# Binding determinants of an antibody Fv against an RNA polymerase alpha C-terminal domain protein

The binder covered a surface of short helices and connecting loops, where an exposed leucine lay among acidic side chains, with arginines toward the edges. This surface belongs to a Burkholderiaceae protein containing a DNA-directed RNA polymerase subunit alpha C-terminal domain. All structures and changes in binding described here were predicted, and none was measured.

Target sequence: MRIVIETTGELADLARARNAIDAMLAPRAVRVESPESIKARGVSTLALSPRTFNLLAQSEVLSVADLCRRTRADLLRIPNFGRGALNEVTAALAARGLCLASGTGGRDE

Starting antibody Fv: VH: QVQLVETGGGLVQPGGSLRLSCEASEIDISKNVMTWVRQAPGKGLEWVSLIRRSRPPDLSDSLKGRFTVSRDNSKNTMNLEMNSLRAGDTAVYYCARLNVYYNDPVDVWGQGTTVTVSS VL: AIQLTQSPSSLSASVGDRVTITCQATHDLDNDLNWYQQKPGKAPKLLIYDATNLQTGVPSRFSGSGFGTTFTFTISSLQPEDIATYFCHQLYDTKSIFGPGTKVEIK

Co-folded model of the target and the binder:
Amino acid sequence: MRIVIETTGELADLARARNAIDAMLAPRAVRVESPESIKARGVSTLALSPRTFNLLAQSEVLSVADLCRRTRADLLRIPNFGRGALNEVTAALAARGLCLASGTGGRDE
Amino acid sequence: QVQLVETGGGLVQPGGSLRLSCEASEIDISKNVMTWVRQAPGKGLEWVSLIRRSRPPDLSDSLKGRFTVSRDNSKNTMNLEMNSLRAGDTAVYYCARLNVYYNDPVDVWGQGTTVTVSS
Amino acid sequence: AIQLTQSPSSLSASVGDRVTITCQATHDLDNDLNWYQQKPGKAPKLLIYDATNLQTGVPSRFSGSGFGTTFTFTISSLQPEDIATYFCHQLYDTKSIFGPGTKVEIK
Repeated sequence: MRIVIETTGELADLARARNAIDAMLAPRAVRVESPESIKARGVSTLALSPRTFNLLAQSEVLSVADLCRRTRADLLRIPNFGRGALNEVTAALAARGLCLASGTGGRDE
Repeated sequence: QVQLVETGGGLVQPGGSLRLSCEASEIDISKNVMTWVRQAPGKGLEWVSLIRRSRPPDLSDSLKGRFTVSRDNSKNTMNLEMNSLRAGDTAVYYCARLNVYYNDPVDVWGQGTTVTVSS
Repeated sequence: AIQLTQSPSSLSASVGDRVTITCQATHDLDNDLNWYQQKPGKAPKLLIYDATNLQTGVPSRFSGSGFGTTFTFTISSLQPEDIATYFCHQLYDTKSIFGPGTKVEIK
């Protein structure tokens, strides 16, 4: 098994990397991976790049559930949020069996 | 330093109304995710509401219809309007800020203001 | 519904002792859990975010660990000023969920 960890070198990023490794070494437990469990977590748990995470944080997207309430158009209106960031978010959600809200009128606001 | 100061607490009769204010210094309330959290005497912390730029305010389900949260950007304040107050609303009320870049911990807390609902 | 529990509910220890507090979540949080200190009569203060990260200005005797559903908070050498109640916390969707607290006292 090959493990690749990309960090900015910031203490918080290094601590996150350490936590991920520690979780791999922990005794096996049933991990709850239901959509509701995943949606309850913070956006950082989607393994997004620091840039994409910061763009979502600047726009006050607080949780995976909150992200799922946004449409593609909603995200593209975020300053500096382009197709690269959108593809990253879409792929990260799809990896967990989730997707963005559909349609231009499907947002919570 | 960043400071949050709550005012407007006091003694009120059941069924009464009260308006709490949170005034900030060295942060702009209009650009931050803000929250109200309360603590009944001898009890734990209970979330009340959250307000942010891009969405309507979020309120605890049990408080919807009685409480309203808002911001006054000209005064750099966040307000909590409390109506139909009950004994169970007796608590210290804290205003606070979430740090969105640290994955949303509550990183700045006010000193709290005490609300007592007593007949 | 998501819930946080803490153990023990209270403890008493001597200055210099190692203190350990556990937080249990009903759902897998990944690393998304925070710890707060509340001294008597004061507002809470953030100590640790995302399970392990020390907030700026927090003494290094405080630490956190855990992933998933079980999280641990440790004071490596208890000091008199550490008398407080300690809470774990998660933002569940857009709502703050707090543990019931662990009261720490000096013998």

Binder residues are marked HC (heavy chain) or LC (light chain), and unmarked residues belong to the target. Numbering runs sequentially along each chain and follows no antibody scheme.

## 1. HC Y101E and LC T52V/D93N

HC Y101E with LC T52V/D93N scored far below the starting design. HC Tyr101 had rested against target Asn54, Ala57 and Gln58, while LC Asp93 had hydrogen-bonded to Ser63 and formed a salt bridge with Arg69. LC Thr52 had only grazed Asn19. The variant could not be placed reliably, so loss of the ring or the acid was only a plausible cause.

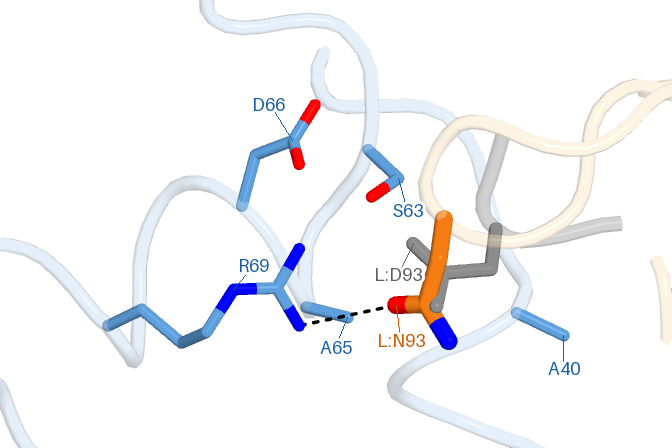
LC D93N near target Ser63 and Arg69, with the old side chain gray, the new one orange and target residues blue. Here and below, any dashes link polar atoms that lie close in one sampled model; the text follows the consensus of the predictions, so the two can differ.

## 2. HC Y101R and LC D32Q/Y92H

With HC Y101R and LC D32Q/Y92H, the modelled interaction got weaker. LC Gln32 kept the hydrogen bond to the target Gly42 backbone and added one to Ser44, and LC His92 still lay against Ala40. HC Arg101, however, only skimmed the helix that tyrosine had covered, and HC Asp104 left Leu62. The lost packing may have outweighed the new bond.

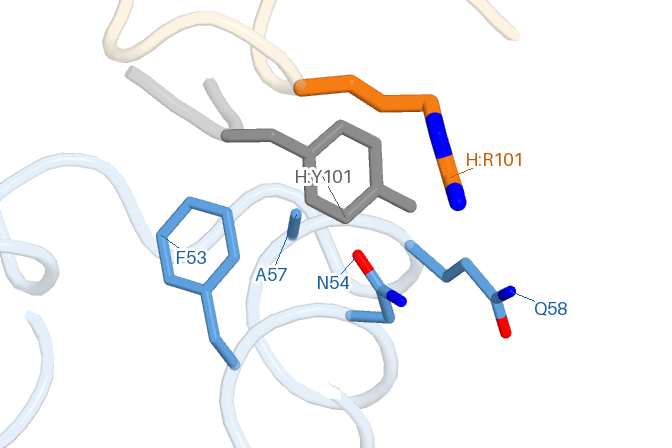
HC Y101R beside target Asn54, Ala57 and Gln58.

## 3. LC N31H

LC N31H came out ahead in the prediction and became the working design. This CDR-L1 residue shifted from brushing target Asn19 and Thr45 to brushing Ser44 and Thr45, while HC Tyr101 lost contact with Asn54. These changes did not explain the gain.

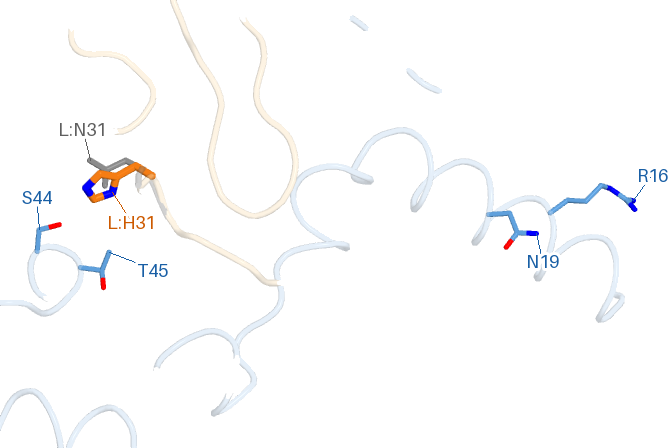
LC N31H with target Asn19, Ser44 and Thr45.

## 4. HC R53P/R55Y and LC Y92Q

Combining HC R53P/R55Y with LC Y92Q decreased predicted affinity sharply. In CDR-H2, HC Arg53 had formed a salt bridge and a backbone hydrogen bond with target Glu60, and had bonded to the Gln58 backbone. HC Arg55 had leaned on Arg70, and LC Tyr92 on Ala40. Proline lacks both a charge and an amide hydrogen, making it a suspect, but no dependable structure emerged.

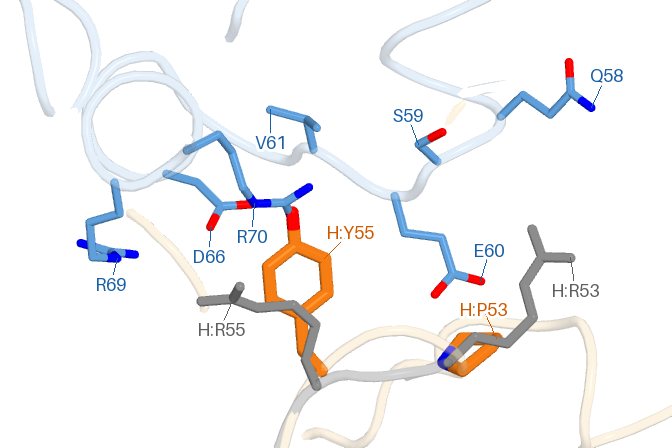
HC R53P/R55Y laid onto the earlier pose, near target Gln58, Glu60 and Arg70.

## 5. HC V33N/R53N and LC D32H

The modelled interface deteriorated severely under HC V33N/R53N and LC D32H, leaving the binding geometry uncertain. The edits removed HC Val33, which had lain against target Glu60 and Leu62, the arginine paired with Glu60, and the LC aspartate bonded to the Gly42 backbone. Any of these losses could have contributed.

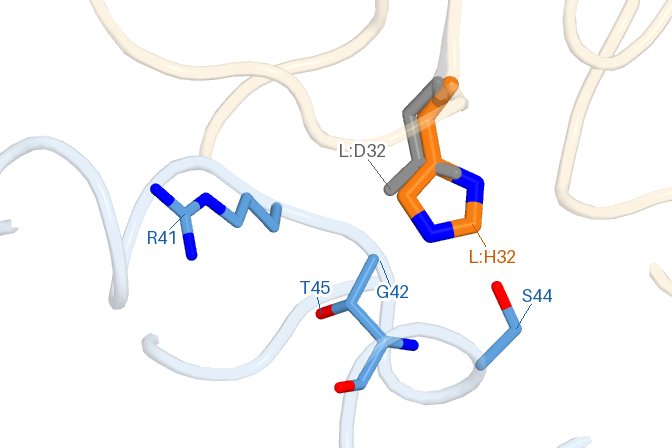
LC D32H superimposed on the earlier pose, beside target Gly42 and Ser44.

## 6. HC N32F

HC N32F scored below the working design. Both old and new CDR-H1 side chains scarcely reached target Glu60, so the ring apparently found nowhere to bury itself. Contacts gained elsewhere, by HC Tyr101 with Arg16 and Asn54 and by HC Tyr102 with Ala12, left the decline unexplained.

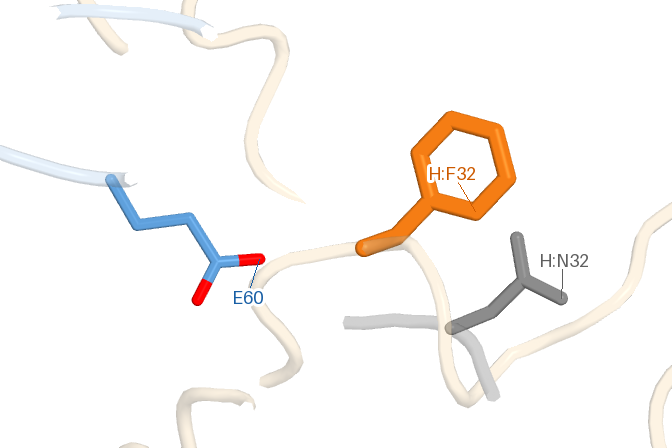
HC N32F next to target Glu60.

## 7. LC D93K

LC D93K alone made the modelled interaction much weaker. The CDR-L3 aspartate had hydrogen-bonded to target Ser63, touched Ala65 and paired with Arg69. Lysine would replace that attraction with repulsion, a likely explanation, although the variant had no trustworthy pose to confirm it.

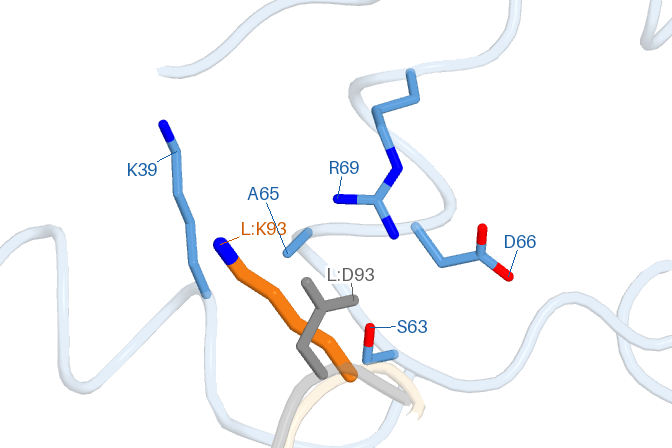
LC D93K laid onto the earlier pose, near target Ser63, Ala65 and Arg69.

## 8. HC R53Y and LC D93W/T94F

HC R53Y with LC D93W/T94F came out far behind in the prediction. Aromatic rings replaced the salt-bridge partners of target Glu60 and Arg69, as well as LC Thr94, which had lightly touched Leu62, Asp66 and Arg69. Lost charge pairing and added bulk were both possible causes, but the complex could not be modelled confidently.

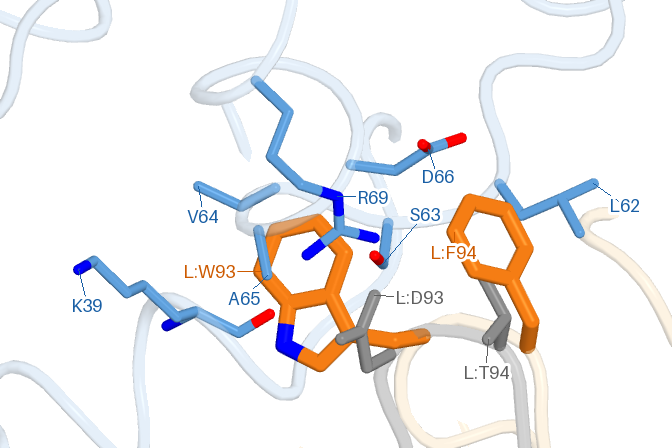
LC D93W/T94F overlaid on the earlier pose, with target Leu62, Ser63, Asp66 and Arg69.

## 9. LC D28T

Predicted affinity decreased with LC D28T. The CDR-L1 aspartate had formed salt bridges with target Arg31 and Arg41, whereas threonine kept only a backbone hydrogen bond to Arg41. LC Asp30 and LC Phe67 also lost hold of Arg31, suggesting that the acid helped organize this basic edge.

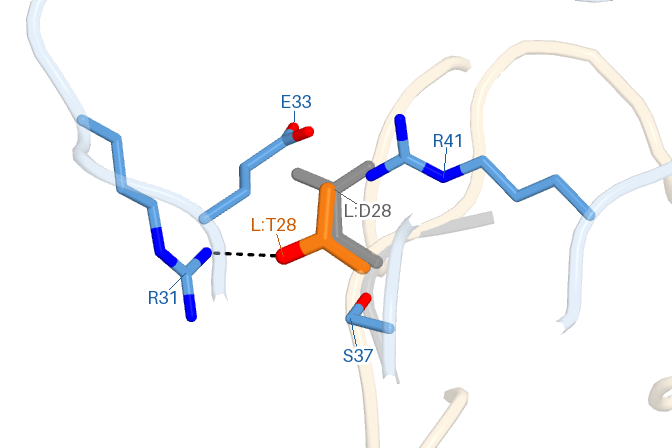
LC D28T near target Arg31 and Arg41, with the old binder laid onto the new pose.

## 10. HC R52G

HC R52G left predicted affinity about the same and was not adopted. Glycine gave up a salt bridge with target Asp66, packing on Leu62 and a bond to the Glu60 backbone, but also removed a positive charge near Arg69 and Arg70. That relief, together with new hydrogen bonds from HC Ser54 and HC Arg55 to the Ser59–Glu60 segment, may have balanced the losses.

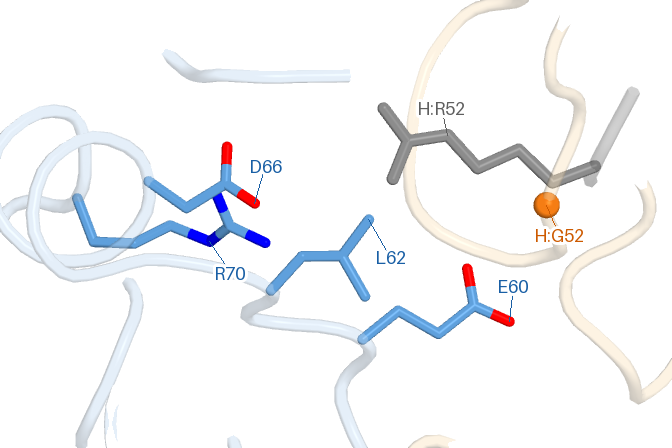
HC R52G among target Glu60, Leu62, Asp66 and Arg70.

## 11. LC T94G

LC T94G scored far below the working design. Threonine had made only glancing contacts with target Leu62, Asp66 and Arg69, and glycine held none steadily. HC Leu50 also parted from Leu62, and HC Arg55 stopped packing against Arg70. The threonine may therefore have mattered indirectly, by supporting CDR-L3 and the adjacent heavy-chain loop.

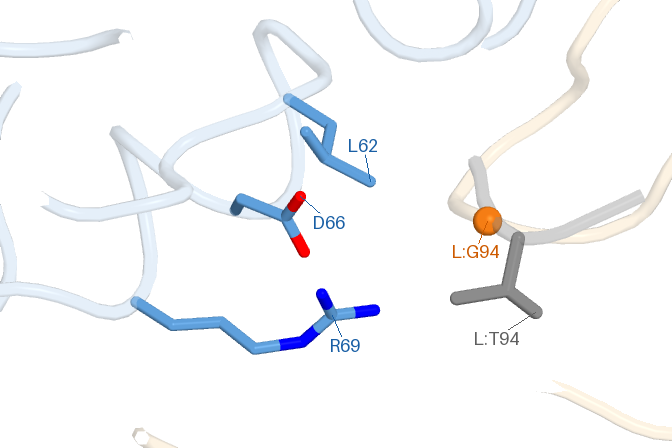
LC T94G with target Leu62, Asp66 and Arg69.

## 12. HC N32Q/Y101R/N103Q

After HC N32Q/Y101R/N103Q, the modelled interface deteriorated greatly. HC Gln32 remained marginal, while HC Arg101 traded packing on target Ala57 and Gln58 for a salt bridge with Glu10. HC Gln103 exchanged the Ser44 hydrogen bond for one to the Ala12 backbone. CDR-H3 seemed to have been drawn toward less useful partners.

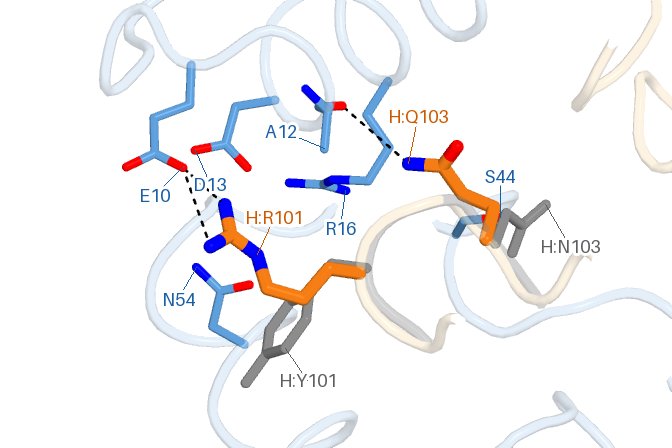
HC Y101R/N103Q near target Glu10, Ala12 and Ser44, with the old binder laid onto the new pose.

## 13. HC D104N

HC D104N increased predicted affinity and joined LC N31H in the working design. Aspartate had rested against target Leu62, whereas asparagine hydrogen-bonded to its backbone, and HC Tyr101 regained Asn54. The similarly sized amide probably helped because it can donate a hydrogen bond and avoids placing a charge beside leucine.

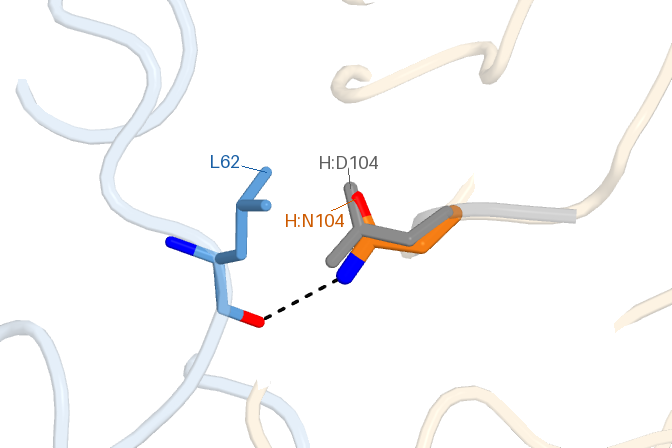
HC D104N beside target Leu62.

## 14. HC V100Y/Y101S/N103Q

The modelled interaction became far weaker with HC V100Y/Y101S/N103Q. HC Tyr100 extended valine's contact with target Ala57 to Gln58 and Glu60, and HC Gln103 kept the Ser44 bond. However, HC Ser101 lost the packing along Asn54, Ala57 and Gln58, and HC Val33 left Leu62. A ring at the neighbouring position apparently could not compensate.

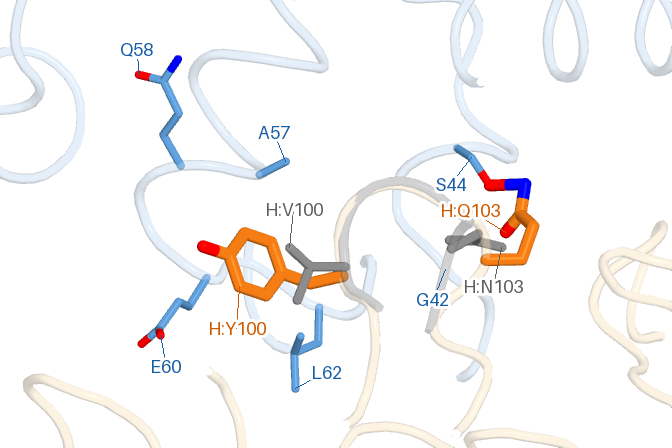
HC V100Y/N103Q near target Ser44, Ala57 and Glu60, with the old binder laid onto the new pose.

## 15. HC D28T/V100P and LC L29G

HC D28T/V100P with LC L29G improved the modelled interface, and all three edits were carried forward. HC Pro100 kept valine's contact with target Ala57 and also reached Leu62, as did HC Leu98 and HC Asn104. HC position 28 made no lasting contact before or after, LC position 29 stayed peripheral, and LC Asp28 moved away from the like-charged Glu33 while losing some contacts. Closer packing around Leu62 was a plausible cause, but no edit was isolated.

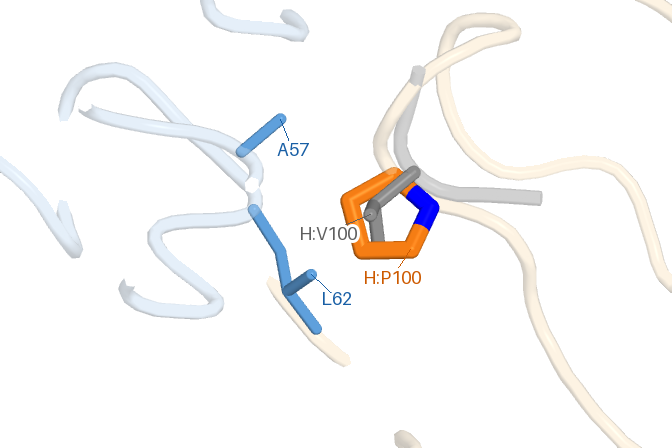
HC V100P with target Ala57 and Leu62.

## 16. HC R53D/R55S/Y101F

HC R53D/R55S/Y101F fell far behind the working design in the prediction. HC Phe101 preserved tyrosine's packing, but HC Asp53 retained only its backbone bond to target Glu60, and HC Ser55 lost contact with Arg69 and Arg70. HC Leu50 and HC Pro100 also left Leu62. Charge reversal beside Glu60 was a likely contributor.

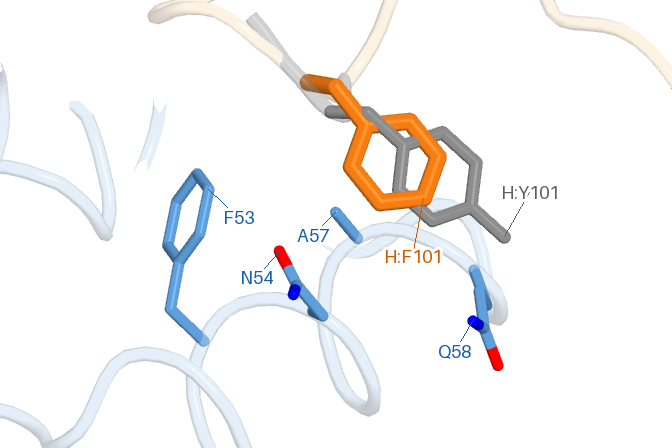
HC Y101F near target Asn54, Ala57 and Gln58, with the old binder laid onto the new pose.

## The final design and the target's preferences

The best design came from trial 15 and carried HC D28T/V100P/D104N and LC L29G/N31H. Its predicted binding was far stronger than that of the start, and its interface was modelled with confidence.

Final sequence: VH: QVQLVETGGGLVQPGGSLRLSCEASEITISKNVMTWVRQAPGKGLEWVSLIRRSRPPDLSDSLKGRFTVSRDNSKNTMNLEMNSLRAGDTAVYYCARLNPYYNNPVDVWGQGTTVTVSS VL: AIQLTQSPSSLSASVGDRVTITCQATHDGDHDLNWYQQKPGKAPKLLIYDATNLQTGVPSRFSGSGFGTTFTFTISSLQPEDIATYFCHQLYDTKSIFGPGTKVEIK

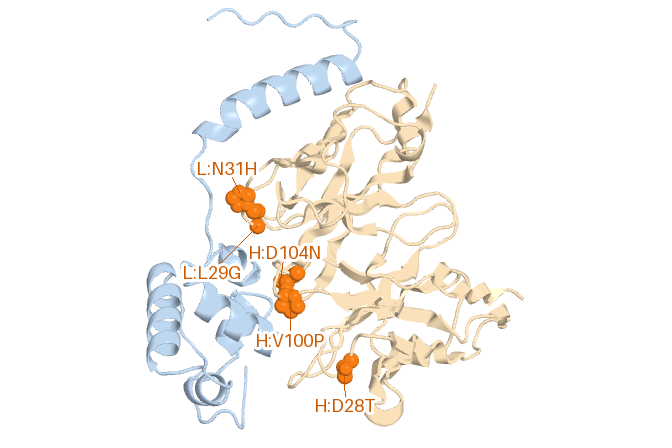
The final complex, with the target pale blue, the binder pale orange and side chains differing from the start as orange spheres.

The predictions favored uncharged packing around target Leu62, supplied by HC Val33, HC Leu50, HC Leu98, HC Pro100 and LC Leu91, with an amide at HC 104 bonding to its backbone. They also appeared to favor an aromatic ring at HC 101 against the Asn54–Gln58 helix and asparagine at HC 103 beside Ser44, although neither position was edited alone. Histidine was preferred at LC 31, for unclear reasons.

Around this centre, the predictions favored complementary charges: arginine at HC 53 for Glu60, and aspartates at LC 93 for Arg69 and at LC 28 for the Arg31–Arg41 edge. The evidence for HC 53 came only from combined edits, and not every salt bridge was needed, since HC Arg52 could be removed with little effect. The clearest changes to avoid were a positive charge at LC 93 and glycine at LC 94, followed by loss of the LC 28 acid and a bulky ring at HC 32.